The starting design is a nanobody of 117 residues, modelled against the Dr hemagglutinin structural subunit from Enterobacteriaceae. All structures and binding outcomes here come from computational prediction, not from measurement.

Target sequence: MKKLAIMAAASMVFAVSSAHAGFTPSGTTGTTKLTVTEECQVRVGDLTVAKTRGQLTDAAPIGPVTVQALGCDARQVALKADTDNFEQGKFFLISDNNRDKLYVNIRPTDNSAWTTDNGVFYKNDVGSWGGIIGIYVDGQQTNTPPGNYTLTLTGGYWAK

Starting nanobody: QVQLQESGGGLVQAGGSLRLSCAASGSIISTLVVGWYRQAPGKQRELVAVIYEETIKYADSVKGRFTISRDNAKNTVYLQMDSLRPEDTAVYYCNAANLYRPGEYYWGQGTQVTVSS

Co-folded model of the target and the binder:
Amino acid sequence: MKKLAIMAAASMVFAVSSAHAGFTPSGTTGTTKLTVTEECQVRVGDLTVAKTRGQLTDAAPIGPVTVQALGCDARQVALKADTDNFEQGKFFLISDNNRDKLYVNIRPTDNSAWTTDNGVFYKNDVGSWGGIIGIYVDGQQTNTPPGNYTLTLTGGYWAK
Amino acid sequence: QVQLQESGGGLVQAGGSLRLSCAASGSIISTLVVGWYRQAPGKQRELVAVIYEETIKYADSVKGRFTISRDNAKNTVYLQMDSLRPEDTAVYYCNAANLYRPGEYYWGQGTQVTVSS
């Protein structure tokens, strides 16, 4: 065990070179998370209202939907109806059982110019916008069956 | 002709309170969609709160601190602003819209709210 083992240990002096830099873990780990979003953010407010059947007359307002578009100076603000809420040029609320429709029109209260294209309701001019979208009964619908009816609108921007 | 007059703005310390008023003439305010908007220097106007019939909505930035209400006898809508922060500094505008007549909407002249640190 011999001088050679000691010489091998002395040879390991070469391997014990203090010239090597290294990392020794002795702490905790930190994580950096970044969420990257679009500059243009279009926020659509919820609306929960109750109407009786007799109130569902042509052009009767269901109520105001709040919309706030920020960072949209170069974008056309848009609202997209779910595919279950638009068919053949018409918006509608759909009952929970998917059997019944309440047809509606969507209009800005400031009378700004908007266009509908295949379930997307978009502002004709570019620019951020904060305001009210009115939801209105489209045609006499006082025979609408009682139940819960939903229209889902998602905020975004229009690109041709 | 509907006219809206805001009042109640001013200078207040952070953590303080103010109550804004929007008095309407020429229409019955309870039949209108009434909203408070604010615009800080160099920023776009943003919606703060809305009242229509029994519907009340707030921007997320003011929920739990601001309360919108209506007094039909005074034909007036209020914005109670509590726990004010410097970030609430803005000109506050009242807006009223007639849902039965789209395009009929009205702005007040605005009232300045300044919240000091």

Residues are numbered sequentially along each chain, without an antibody numbering scheme. The nanobody's CDR3 loop reaches from the target's Pro61 and Tyr136 to its Thr109 and Asp110. CDR1 and CDR2 cover the target's Pro64, Thr66 and Ile132. The framework joins in, with the binder's Gln44 near the target's Leu70 and Ser128, and its Asp60 forming a salt bridge with the target's Arg43. Each mutant is built on the running best and compared with it, and edits always name binder residues.

The first mutant is Leu99Gly/Gly103Ser, in CDR3. Leu99 lies against the target's Pro61, Gly63 and Tyr136, with a backbone hydrogen bond to that tyrosine, while Gly103 only grazes the target's Thr109 and Asn111. The pair is predicted to be strongly deleterious, and no reliable binding arrangement emerges. Glycine removes a hydrophobic side chain and serine restricts the backbone, so either could be responsible.

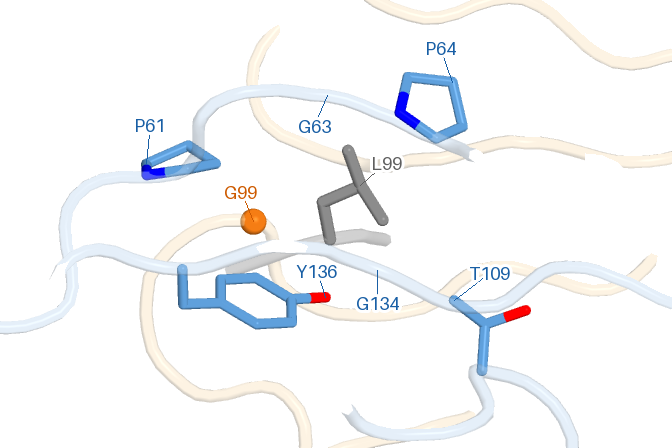
Leu99Gly near the target's Pro61, Gly63 and Tyr136, with the old side chain gray, the new one orange and target residues blue. In every panel, a dashed line is a polar contact in that particular model; the text follows the consensus of the predictions, so the two can differ.

Val33Met/Tyr105His changes a CDR1 valine touching the target's Pro64 and Ile132, and a CDR3 tyrosine resting on its Thr109 and Asp110. It is expected to reduce affinity. Met33 keeps the valine's partners and adds the target's Thr109, to whose backbone His105 hydrogen-bonds. However, the binder's Gln44 loses its contacts, suggesting that the local gains shift the whole nanobody.

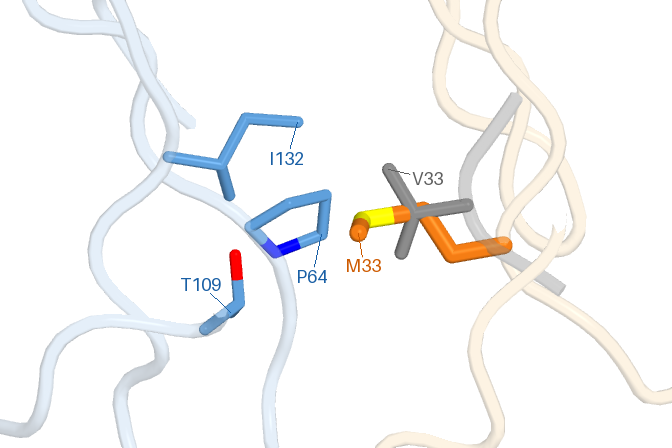
Val33Met among the target's Pro64, Thr109 and Ile132.

Leu99Tyr/Tyr100Phe alters two CDR3 neighbours that both touch the target's Pro61. The prediction is that this is very harmful, leaving the nanobody's placement uncertain. Phenylalanine merely drops a hydroxyl, so the bulky new ring at 99 is the likelier cause, although the pair cannot establish that.

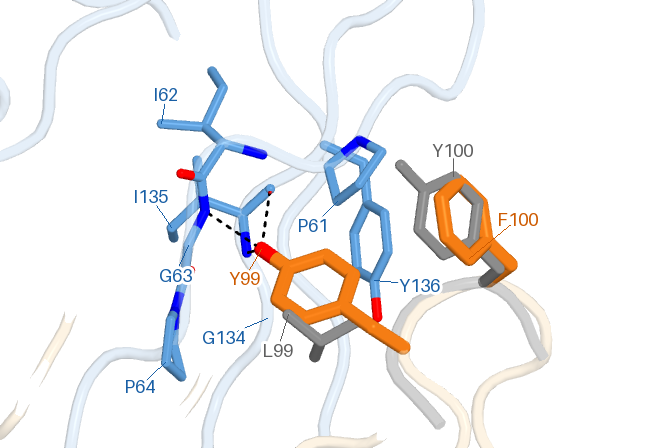
Leu99Tyr/Tyr100Phe beside the target's Pro61, Pro64 and Tyr136.

In Pro102Val/Tyr105Glu, the outgoing proline leans on the target's Arg107, and the tyrosine on its Thr109 and Asp110. Together the edits are predicted to be neutral. Val102 adds contact with the target's Tyr136, while Glu105 retains only Asp110, so gains and losses may cancel. The starting design remains the running best.

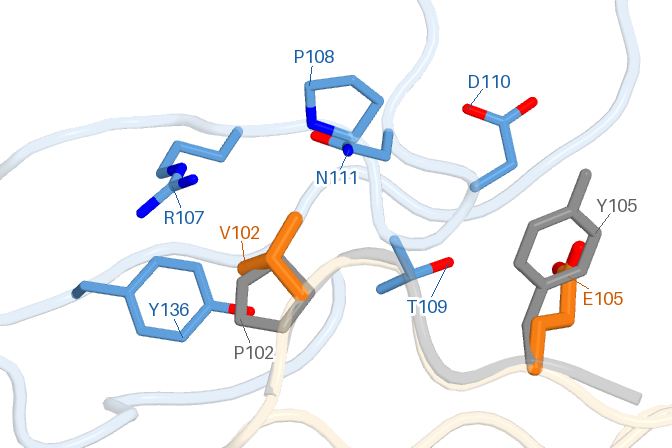
Pro102Val/Tyr105Glu with the target's Arg107, Asp110 and Tyr136.

Tyr100Arg/Tyr105Arg replaces the CDR3 rings on the target's Pro61 and on its Thr109 and Asp110. Affinity is expected to fall. Arg100 still touches Pro61, and Arg105 meets Asp110 without forming a salt bridge. Flexible, charged chains may cover these surfaces less well than rings do.

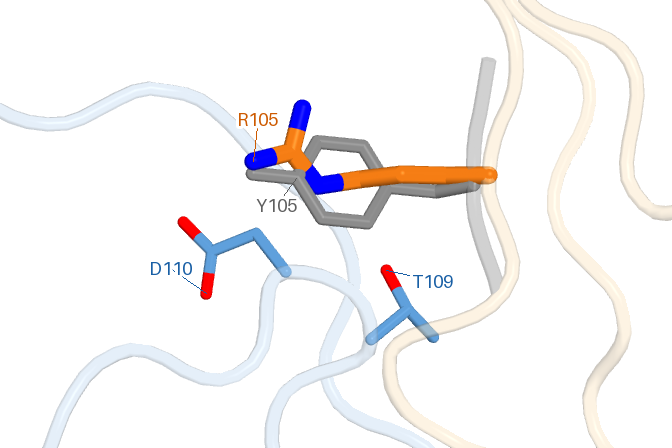
Tyr105Arg next to the target's Thr109 and Asp110.

Tyr52Leu/Gly103Tyr swaps a CDR2 ring on the target's Pro64 and the glycine skimming its Thr109 and Asn111. This is predicted to be highly deleterious, with no dependable model of the complex. Losing a favourable ring-on-proline contact could explain it, as could crowding at 103.

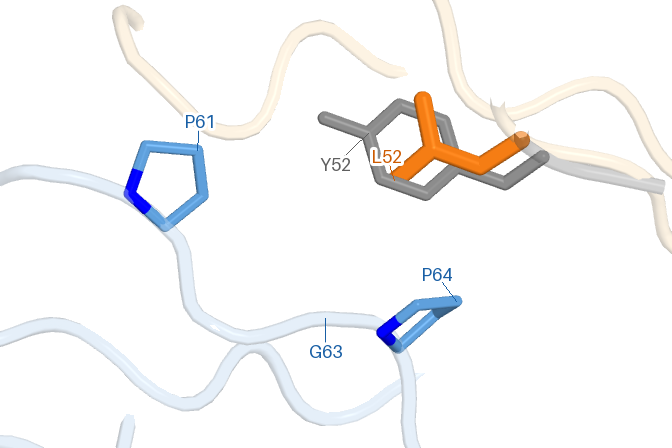
Tyr52Leu near the target's Pro61, Gly63 and Pro64.

Tyr52His/Leu99Val shrinks both the ring on the target's Pro64 and the leucine against its Pro61, Gly63 and Tyr136. A large drop in affinity is expected, and the nanobody finds no convincing position. The two edits probably thin the cover over the same proline-rich stretch, though their shares cannot be separated here.

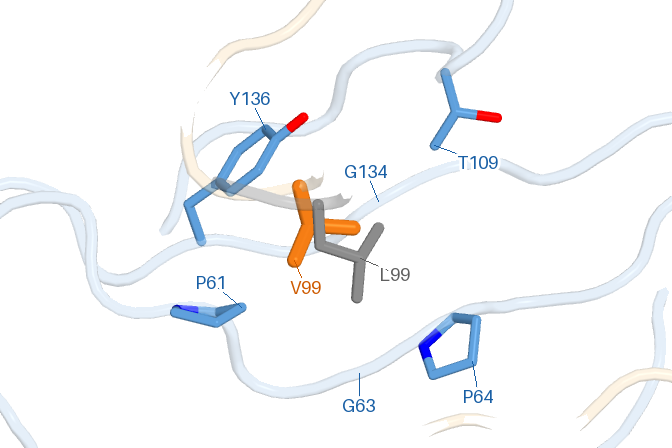
Leu99Val facing the target's Pro61, Gly63 and Tyr136.

Val33Thr puts a hydroxyl in place of one methyl on the valine touching the target's Pro64 and Ile132. It is predicted to be harmful. Thr33 keeps Pro64 but loses Ile132. Since the shape hardly changes, this spot probably favours a nonpolar side chain.

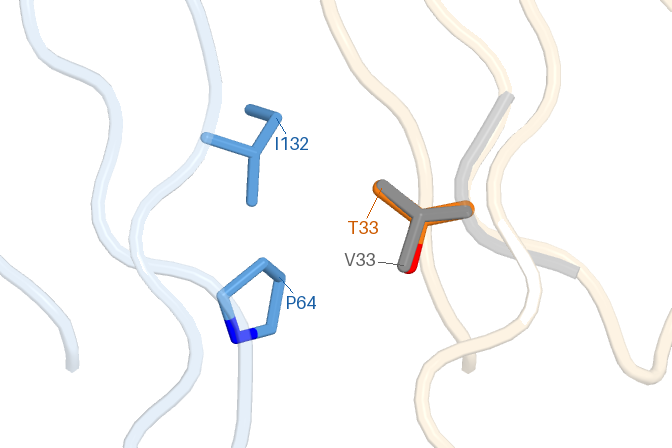
Val33Thr beside the target's Pro64 and Ile132.

Thr55Trp/Lys57Gln sits in CDR2, where the threonine touches the target's Leu47 and the lysine hydrogen-bonds to the backbone of its Asp46. The mutant is expected to enhance affinity and becomes the running best. Trp55 takes over that hydrogen bond and spreads across the target's Leu47, Pro64 and Thr66, while Gln57 also meets Thr66. The broader coverage plausibly outweighs a lost salt bridge between the binder's Glu53 and the target's Lys51, but neither edit is tested alone.

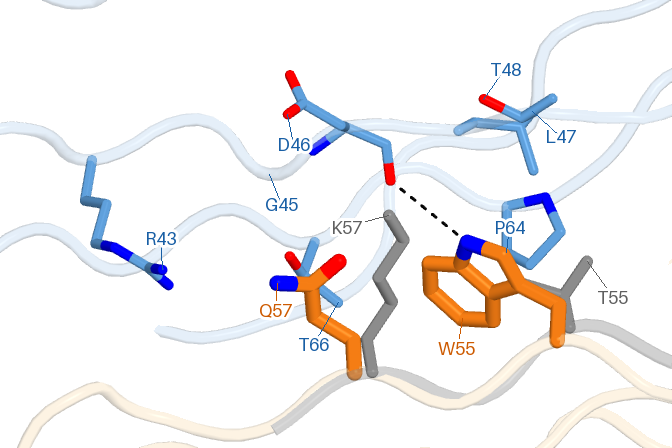
Thr55Trp/Lys57Gln with the target's Asp46, Leu47, Pro64 and Thr66.

Tyr52Val shortens the CDR2 residue lying on the target's Pro64. The change is predicted to be deleterious. Val52 still reaches the proline, but the binder's Trp55 loses its hydrogen bond to the target's Asp46 and its contact with Thr66. The tyrosine may therefore help position the tryptophan as well as cover the target.

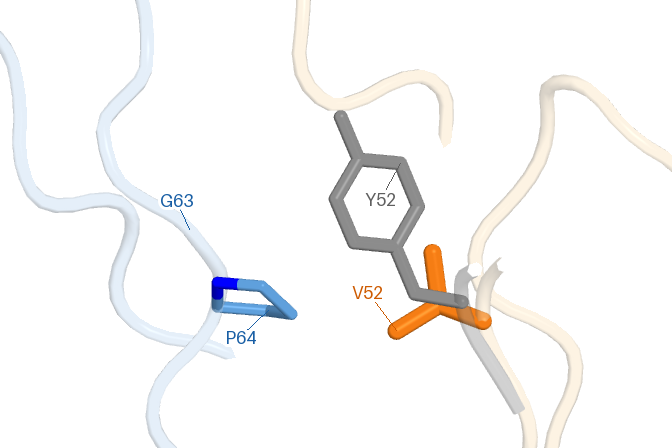
Tyr52Val near the target's Gly63 and Pro64.

Glu104Ile replaces a CDR3 glutamate that has no consistent partner on the target. It is predicted to be harmless, with no clear benefit. Ile104 only brushes the target's Thr109, probably too lightly to matter, and the edit is not kept.

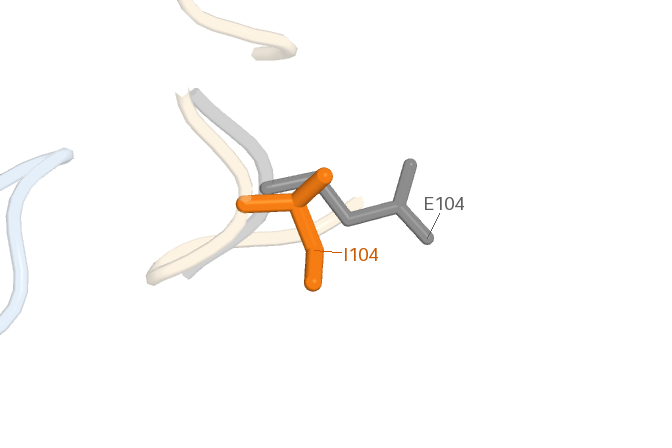
Glu104Ile, with no target residue near enough to be drawn.

Tyr100Trp/Glu104Ile pairs that same edit with a larger ring in place of the tyrosine on the target's Pro61. This is predicted to be beneficial, and both edits enter the running best. Trp100 covers the target's Ala60 as well as Pro61, while Ile104 remains marginal. Because Glu104Ile alone is neutral in the model, the tryptophan's wider nonpolar face probably supplies the gain.

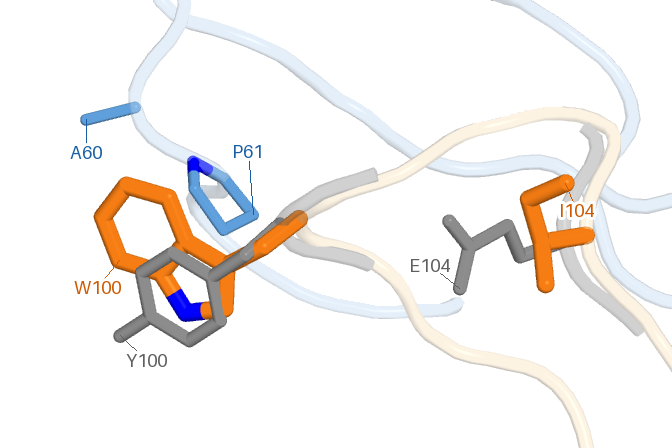
Tyr100Trp/Glu104Ile with the target's Ala60 and Pro61.

Tyr105Asp removes a CDR3 ring that now rests on the target's Asp110 and Asn111. The edit is predicted to be helpful and is carried forward. Asp105 sits close to the target's Asp110, a pairing of like charges that cannot readily explain the gain. Elsewhere, the binder's Ile104 gains a backbone-to-backbone hydrogen bond with the target's Thr109, and its Tyr37 reaches the target's Gly131. The shorter side chain may let the nanobody settle closer.

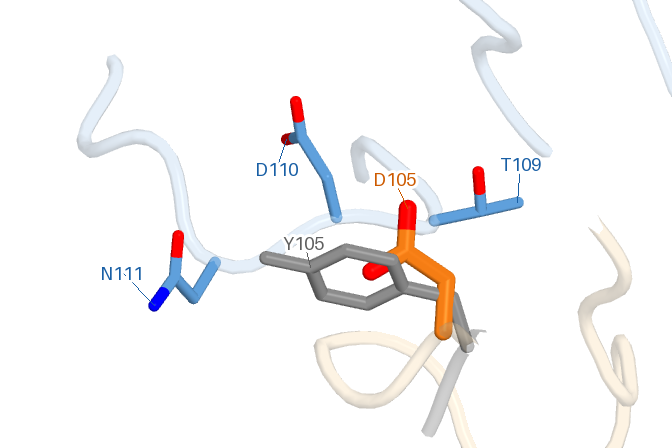
Tyr105Asp beside the target's Thr109, Asp110 and Asn111.

Gly103Gln/Ile104Thr changes two CDR3 residues whose backbones now hydrogen-bond to that of the target's Thr109. The model expects it to reduce affinity. Both bonds survive, and Gln103 adds contacts with the target's Pro108, Asp110 and Ser112, so the contacts do not explain the loss. Giving up glycine's backbone freedom is one possible cost.

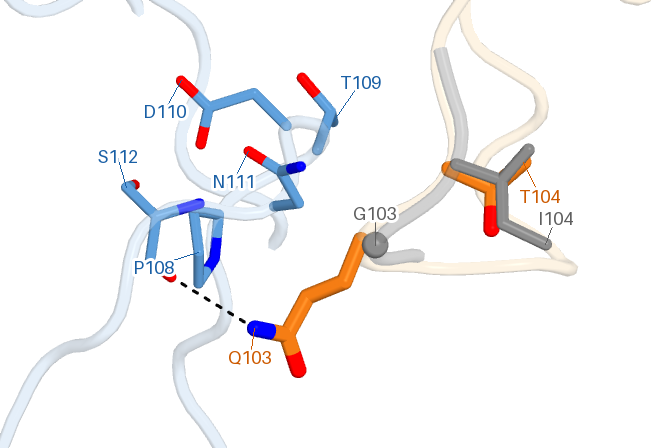
Gly103Gln/Ile104Thr along the target's Pro108 to Ser112.

Val33Tyr enlarges the CDR1 residue touching the target's Pro64 and Ile132. It is predicted to be severely harmful. Tyr33 keeps only Ile132, and the binder's Tyr37, Val50 and Ala97 lose their respective contacts with the target's Gly131, Ile132 and Thr109. The ring seems too large and probably props the surfaces apart.

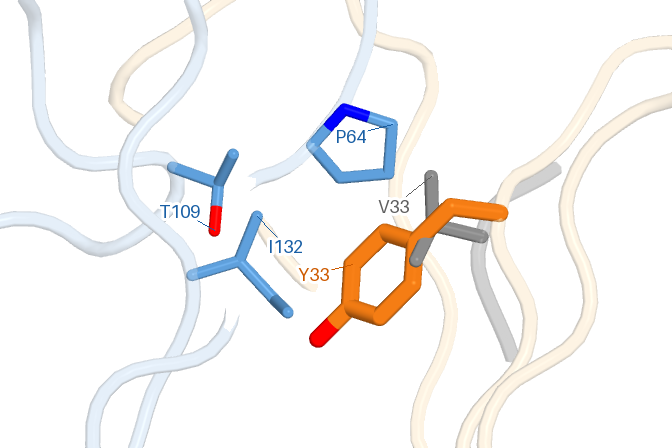
Val33Tyr among the target's Pro64, Thr109 and Ile132.

Leu99Val, on its own, trims the CDR3 leucine now touching the target's Pro61, Gly63 and Pro64. Affinity is expected to drop sharply. Val99 retains Pro61 and the backbone hydrogen bond to the target's Tyr136 but loses Gly63 and Pro64, and the binder's Trp55 again loses its hold on the target's Asp46 and Thr66. Leucine's reach and shape appear essential, consistent with the poor predictions for mutants carrying glycine or tyrosine here.

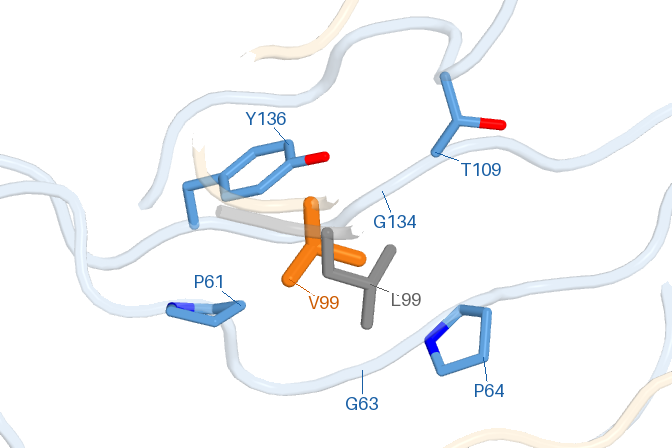
Leu99Val with the target's Pro61, Gly63, Pro64 and Tyr136.

The best design overall carries Thr55Trp/Lys57Gln/Tyr100Trp/Glu104Ile/Tyr105Asp. It is predicted to bind far better than the start, and its interface is modelled with confidence.

Final nanobody: QVQLQESGGGLVQAGGSLRLSCAASGSIISTLVVGWYRQAPGKQRELVAVIYEEWIQYADSVKGRFTISRDNAKNTVYLQMDSLRPEDTAVYYCNAANLWRPGIDYWGQGTQVTVSS

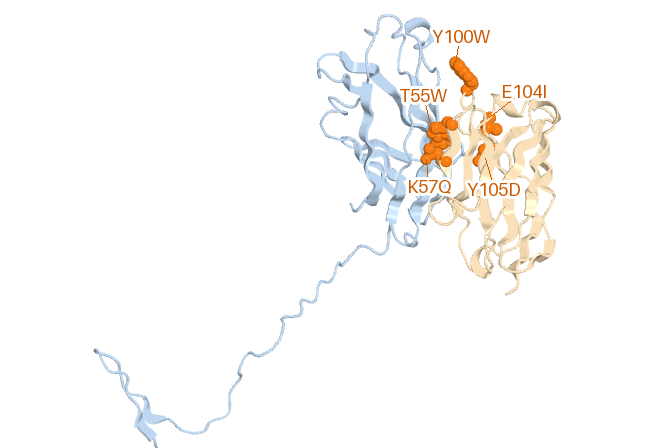
The final complex, with the target pale blue, the binder pale orange and the side chains that differ from the start as orange spheres.

The predictions favour a binder that covers the target's Pro61, Pro64 and Ile132 with well-fitted hydrophobic side chains. That means leucine at binder position 99, a small nonpolar valine at 33 and tyrosine at 52. Larger rings suit the flanks: tryptophan at 100 over the target's Ala60 and Pro61, and tryptophan at 55, together with glutamine at 57, around its Leu47 and Thr66. Near the target's Thr109, the predictions favour backbone hydrogen bonding and a short aspartate at 105, despite the neighbouring negative charge. Glycine at 103 is the cautious choice, though its replacements are only tested in pairs. The framework's salt bridge to the target's Arg43 remains in the best design but is never tested directly.

The changes to avoid, according to these predictions, are shortening Leu99 or Tyr52, making position 33 polar or bulky, and placing arginines at both 100 and 105. Extra contacts at an edited residue are no guarantee of a better prediction, especially when the rest of the interface loosens to accommodate them.